# Designing a minibinder against a Fic family protein

The target is a Fic family protein from Conchiformibius steedae, or possibly one domain of it. The binding site is mostly helical, with contributions from nearby loops, and mixes nonpolar and charged side chains.

Target sequence: MMHPVELAAEMHERLVTIHPFIDGNGRTARLVMNLILLRNGYPITILDSENDKRLAYYDSLELAQTGKDSNKIQFKLFIANNVKHWLFVYLNLLAPNGNPDVQHKGYYFFKRIETLIQP

The starting binder has 79 residues and three helices: MDEELQELFFEIQALRAMQRFIQLLVNGELSDEYMDKFFRKYAKEYRKYREKQPEVVNKALARIEAEFGDIFERAERRS

Predicted starting complex, target first:
């Protein structure tokens, strides 16, 4: 089973590459990507379109369109890093503006997971 | 699969689980029973990653722990 973030990236790229519409293919690809992410419990991810990051998006997407699997890694990394960024944004919003114990509970969560994955 | 990509996917999975946990806590939706089921579910997922690629998991957890402190620094200043 493919990781949901990987699937979201792949469907985004495939939709842009197939180019099934006269216009709106990029917007539709971002919508499909976010629907996959939301279905799997991830936050909406807004891709960074500022100048220094816009080139990374287009370059990695252009590379992925050659069709070889090794060429798709850069786009998947770009999407995954954006998903990670928005998870941090969400965690910062949930940090304790009305709940001063959030840091303590977050640390407890982290330590509990470490204990449960011990051999 | 690319090792860097695998590290990102595991890190993202862990952050998603933590975000979900904190959201439920803030909303007051956690009971003790639900909390145990929640952790068992995510521990099962994490154990599978650890069995396949323990070095990837260790690196990702260390990275999350380093970044985790940055997330909560603002909270300490307000309390």
């Amino acid at each position: 089973m493919m990781h949901p973030v990987e699937l979201a990236a792949e469907m985004h790229e495939r939709l842009v590459t197939i180019h099934p519409f006269i216009d709106g293919n990029g917007r539709t690809a971002r919508l499909v990507m976010n629907l996959i992410l939301l279905r799997n419990g991830y936050p909406i991810t807004i891709l960074d379109s500022e100048n220094d990051k816009r080139l990374a998006y287009y370059d990695s997407l252009e590379l992925a369109q050659t069709g070889k699997d090794s060429n798709k890694i850069q786009f998947k990394l770009f999407i995954a890093n954006n998903v990670k960024h928005w998870l941090f944004v969400y965690l910062n919003l949930l940090a304790p503006n009305g709940n001063p114990d959030v840091q303590h509970k977050g640390y407890y969560f982290f330590k509990r997971i470490e204990t449960l994955i011990q051999p | 699969m690319d090792e860097e990509l695998q590290e990102l996917f595991f890190e993202i999975q862990a952050l998603r689980a933590m975000q979900r946990f904190i959201q439920l806590l803030v909303n007051g939706e956690l009971s003790d029973e639900y909390m145990d089921k929640f952790f068992r579910k995510y521990a099962k997922e994490y154990r599978k990653y650890r069995e396949k690629q323990p070095e990837v998991v260790n690196k990702a957890l260390a990275r999350i722990e380093a970044e985790f402190g940055d997330i909560f620094e603002r909270a300490e200043r307000r309390s």

Every structure here is predicted and every binding outcome computed, with nothing measured. Each step mutates the parent sequence, meaning the best design so far, and is compared with it.

## Step 1

Problem: What follows from mutating arginine 16 to leucine in the binder's first helix?

Solution: Predicted affinity is about the same, so the parent stays. Arg16 hydrogen-bonds to the backbone of target Asn40 and lies against Gly41 and Tyr42. Leucine keeps only the Tyr42 contact, suggesting that the hydrogen bond is dispensable.

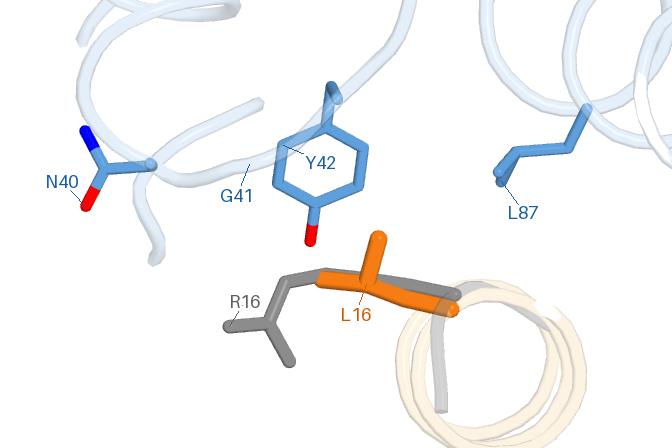
Arginine 16 to leucine near target Asn40, Gly41 and Tyr42, with the old side chain gray, the new one orange and target residues blue. Here and below, any dashes link polar atoms that lie close in one sampled model; only those that persist from model to model count as bonds in the text.

## Step 2

Problem: How does glutamine 13 to glutamate, also in helix 1, fare?

Solution: The prediction is essentially level, and the parent stays. Glutamate has nearly the shape of glutamine, retains its hydrogen bonds to target His3 and Tyr42, and also rests against Tyr42. The added charge brings no evident benefit.

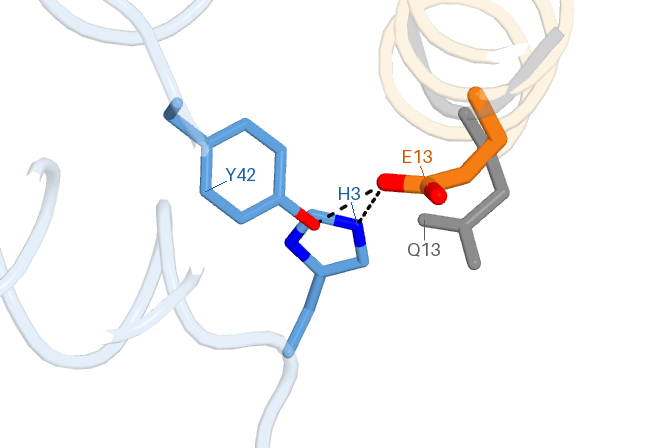
Glutamine 13 to glutamate beside target His3 and Tyr42.

## Step 3

Problem: What does phenylalanine 21 to leucine do in helix 1?

Solution: The variant is predicted to bind more weakly and is dropped. Phe21 lies against target Lys105 and Phe109, whereas the leucine variant cannot be placed reliably. A smaller nonpolar side chain probably cannot replace the broad aromatic face.

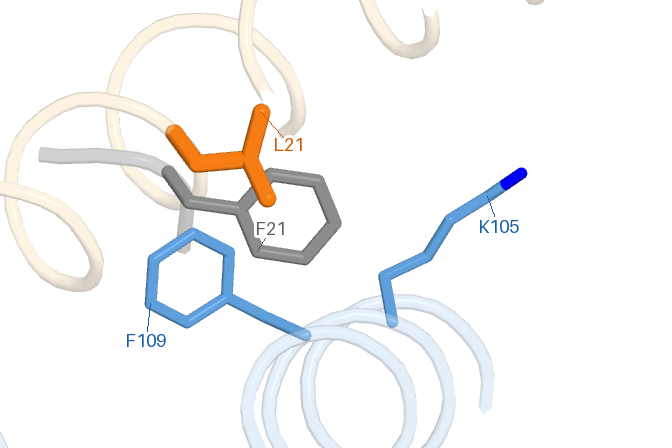
Phenylalanine 21 to leucine beside target Lys105 and Phe109.

## Step 4

Problem: What is the effect of leucine 61 to glutamate in helix 3?

Solution: It underperforms in silico, so the parent stays. Leu61 only grazes target Phe110, Glu114 and Ile117, and the variant's placement is uncertain. An acid may sit poorly between nonpolar groups and another acid, or the binder's fold may need the leucine.

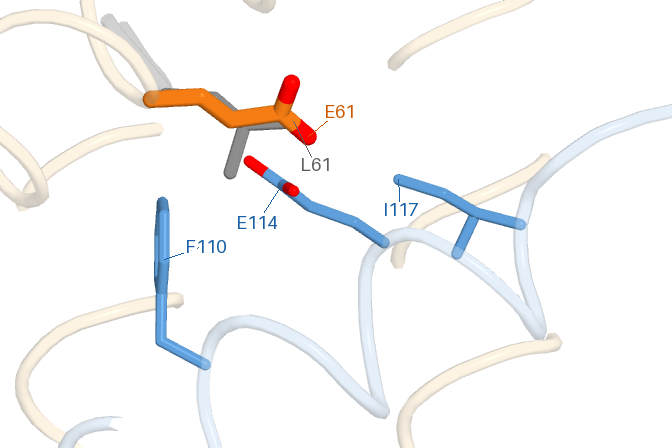
Leucine 61 to glutamate near target Phe110, Glu114 and Ile117.

## Step 5

Problem: Back in helix 1, how does phenylalanine 21 to aspartate compare with the parent?

Solution: Predicted affinity is far lower, and the mutation is discarded. No dependable binding mode emerges, although aspartate could in principle pair with target Lys105. Together with step 3, this suggests that covering target Phe109 matters more than matching the nearby charge.

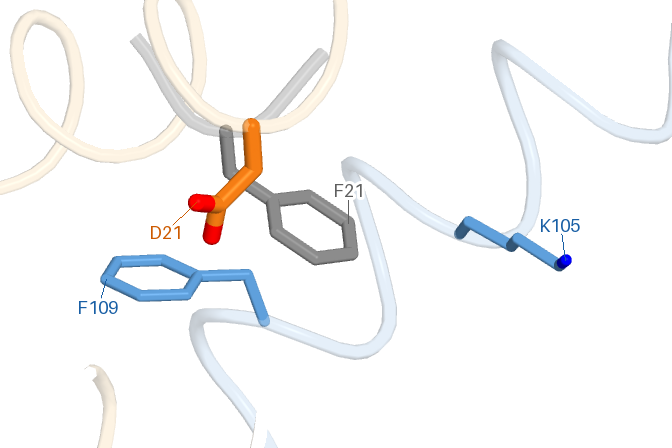
Phenylalanine 21 to aspartate beside target Lys105 and Phe109.

## Step 6

Problem: What comes of glutamate 76 to glutamine in helix 3?

Solution: The two sequences roughly tie in the prediction, and the parent stays. Glu76 merely brushes target Gln103, and glutamine makes no lasting contact. Binder Glu65 gains a hydrogen bond to target Tyr107, without evident benefit.

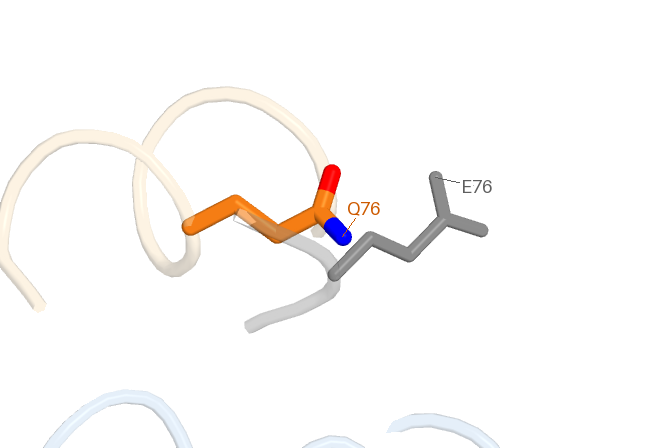
Glutamate 76 to glutamine, with the old binder laid onto the new pose and no target residue close enough to draw.

## Step 7

Problem: What happens with leucine 15 to phenylalanine and phenylalanine 21 to lysine in helix 1, plus phenylalanine 39 to methionine in helix 2?

Solution: The trio comes out far behind in the prediction and is dropped. In the parent, Leu15 meets target Leu87, Phe88 and Leu91, Phe21 meets Lys105 and Phe109, and Phe39 meets Tyr108, Phe109, Arg112 and Ile113. The variant has no trustworthy placement. Losing Phe21 is a plausible cause, but the mutations cannot be separated.

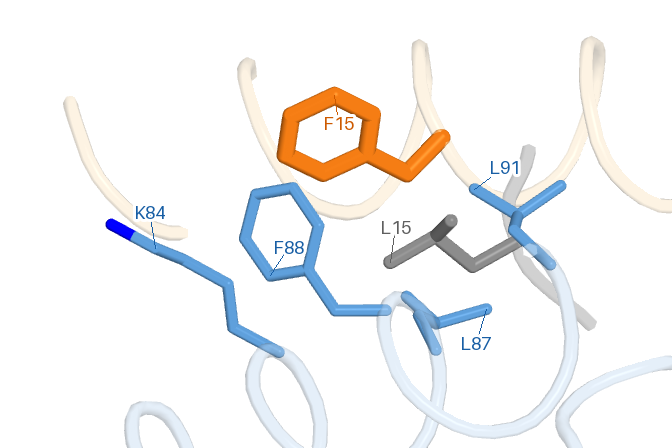
Leucine 15 to phenylalanine near target Lys84, Leu87, Phe88 and Leu91.

## Step 8

Problem: How does helix 1 respond to leucine 5 to arginine, alanine 14 to glutamate and leucine 25 to alanine?

Solution: The set is predicted to destabilize the complex, so the parent stays. Leu5 rests on target Lys76 and Leu77, Ala14 skims Phe109, and Leu25 rests on Lys105. With the variant's position unresolved, charges in nonpolar contacts and lost bulk are both possible explanations.

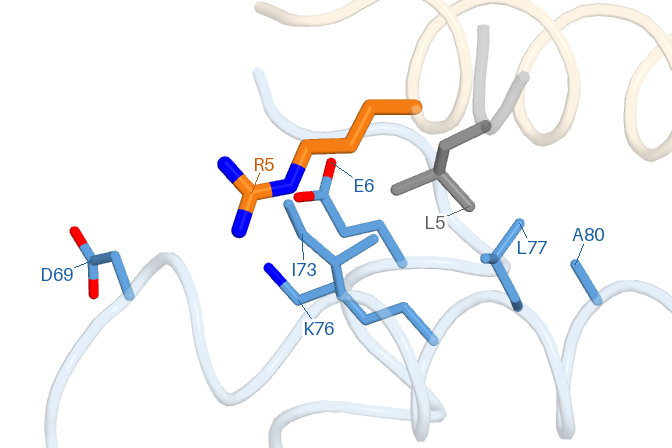
Leucine 5 to arginine near target Lys76 and Leu77, with the variant laid onto the earlier design's pose.

## Step 9

Problem: What does phenylalanine 39 to isoleucine do in helix 2?

Solution: It is predicted to bind more tightly and becomes the parent sequence. Isoleucine keeps the contacts with target Tyr108, Phe109, Arg112 and Ile113. Binder Arg40 now reaches target Leu116, while contacts with Val83, Leu87 and Ile117 are lost elsewhere. The compact side chain may seat helix 2 better, though the contacts alone do not explain the gain.

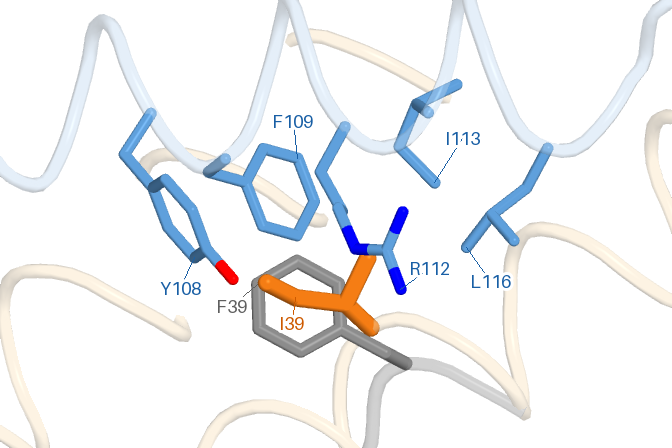
Phenylalanine 39 to isoleucine among target Tyr108, Phe109, Arg112, Ile113 and Leu116.

## Step 10

Problem: What is the result of glutamate 11 to aspartate in helix 1?

Solution: Predicted affinity is much lower, and the parent stays. Glu11 lies along target Lys84 and forms a salt bridge with it, while the variant cannot be docked with confidence. Aspartate keeps the charge but is one carbon shorter and less suited to helices, so reach or helix stability may be responsible.

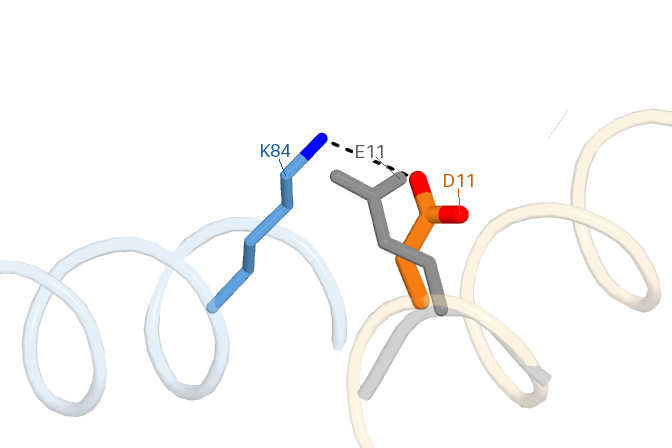
Glutamate 11 to aspartate beside target Lys84.

## Step 11

Problem: How does phenylalanine 9 to leucine fare in helix 1?

Solution: It outperforms the parent in silico and is carried forward. Leucine retains the contacts with target His3, Val5 and Glu6, and its backbone now hydrogen-bonds to His3, perhaps because the smaller side chain allows a closer approach. Helix 3 also adjusts: binder Phe68 trades target Phe88 and Leu91 for Gly106 and Tyr107, and binder Phe72 trades Tyr107 for Ala95.

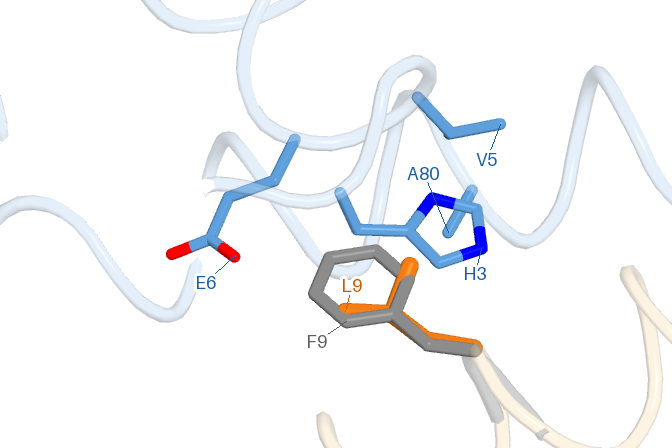
Phenylalanine 9 to leucine near target His3, Val5, Glu6 and Ala80.

## Step 12

Problem: What follows from tyrosine 46 to phenylalanine in helix 2, with glutamate 67 to isoleucine and arginine 74 to glycine in helix 3?

Solution: This variant falls far behind in the prediction and is discarded. Position 46 still touches target Ile113, and position 74 has no stable contact before or after. Ile67 keeps the contact with target Phe88 but loses the salt bridge to Lys84. That loss may contribute, as may glycine loosening the helix, but neither is tested alone.

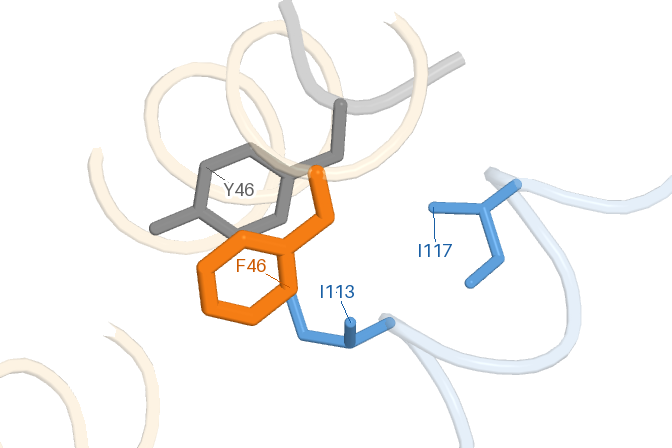
Tyrosine 46 to phenylalanine near target Ile113 and Ile117.

## Step 13

Problem: What do alanine 14 to phenylalanine and arginine 16 to lysine in helix 1 do alongside aspartate 70 to glutamate in helix 3?

Solution: Together they are predicted to stabilize the complex, and all enter the parent sequence. Where Ala14 hardly reached target Phe109, Phe14 nestles against Phe109, Phe110 and Ile113. Lys16 preserves arginine's contacts with target Asn40, Gly41 and Tyr42, and position 70 still lacks a steady partner. Filling the nonpolar patch is a plausible explanation, although no variant isolates it.

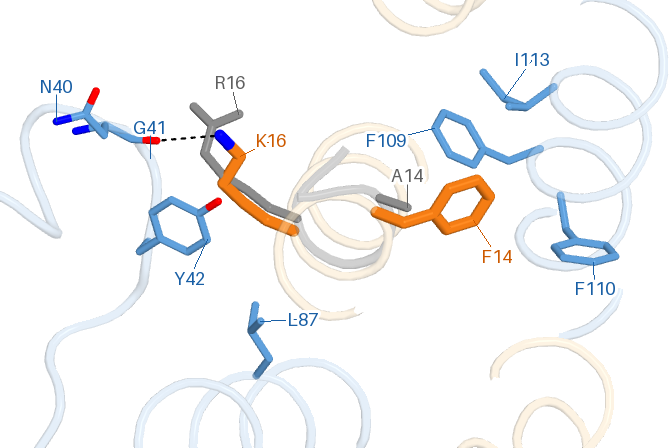
Arginine 16 to lysine and alanine 14 to phenylalanine, with target Asn40, Gly41, Tyr42, Phe109, Phe110 and Ile113.

## Step 14

Problem: How do leucine 61 to alanine and glutamate 76 to tyrosine in helix 3 fare with arginine 77 to phenylalanine in the adjoining loop?

Solution: The combination underperforms in silico and is dropped. Leu61 now rests on target Phe110, which alanine scarcely reaches. Tyr76 gives up the contact with target Gly98 and only grazes Gln103, while position 77 stays unengaged. Losing Leu61 would fit step 4, but the cause remains uncertain.

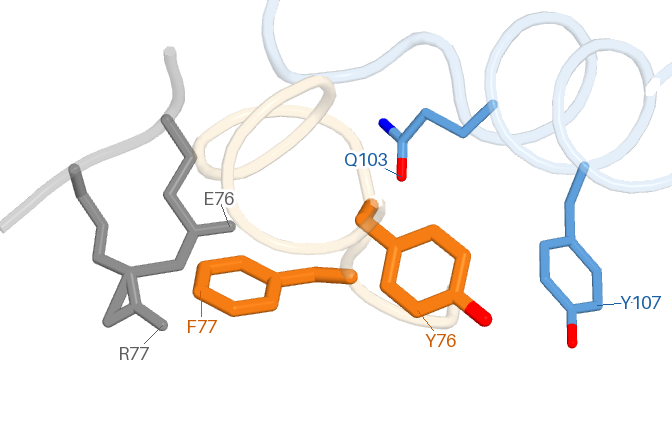
Glutamate 76 to tyrosine and arginine 77 to phenylalanine near target Gln103 and Tyr107, with the old binder laid onto the new pose.

## Step 15

Problem: What is the effect of arginine 50 to tyrosine in helix 2?

Solution: Predicted affinity hardly moves, so the parent stays. Arg50 touches target Ile117 and hydrogen-bonds to its backbone. Tyrosine loses that bond but spreads across Ile117, Gln118 and Pro119, while binder Phe68 and Phe72 lose some contact. The changes may simply cancel.

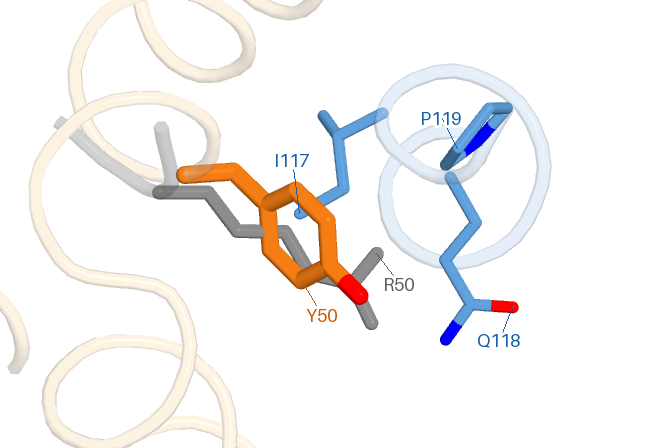
Arginine 50 to tyrosine beside target Ile117, Gln118 and Pro119.

## Step 16

Problem: What does glutamate 65 to valine do in helix 3?

Solution: The variant is predicted to bind more weakly and is not kept. Valine still touches target Phe110 and removes a like-charge pairing with Glu114, yet contacts with target Leu91, Leu94 and Gln103 disappear elsewhere. Valine's poorer fit to helices may outweigh any electrostatic relief.

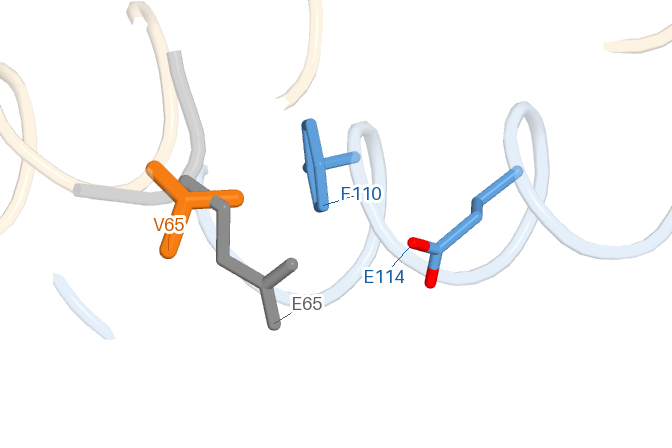
Glutamate 65 to valine near target Phe110 and Glu114.

## What this target wants

The best design comes from step 13 and is far ahead of the start in the prediction. It carries Leu9, Phe14, Lys16, Ile39 and Glu70.

Final sequence: MDEELQELLFEIQFLKAMQRFIQLLVNGELSDEYMDKFIRKYAKEYRKYREKQPEVVNKALARIEAEFGEIFERAERRS

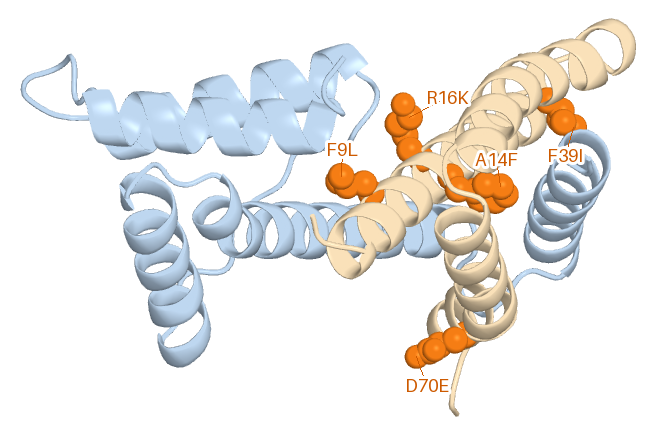
The final complex, with the target pale blue, the binder pale orange and side chains that differ from the start as orange spheres.

The predictions favor nonpolar cover over target Phe109, Phe110 and Ile113. That means an aromatic ring at binder position 21, isoleucine over phenylalanine at 39, leucine at 61 and probably phenylalanine at 14. Near target His3 and Val5, they prefer leucine to phenylalanine at binder position 9.

They also favor glutamate facing target Lys84, clearly at binder position 11 and tentatively at 67. Binder positions 13, 16, 50 and 76 tolerate the single substitutions tried, without predicted gain.

The changes to avoid, on these predictions, are shrinking or charging binder Phe21, shortening Glu11, putting an acid at 61, and exchanging Glu65 for valine to escape a nearby like charge.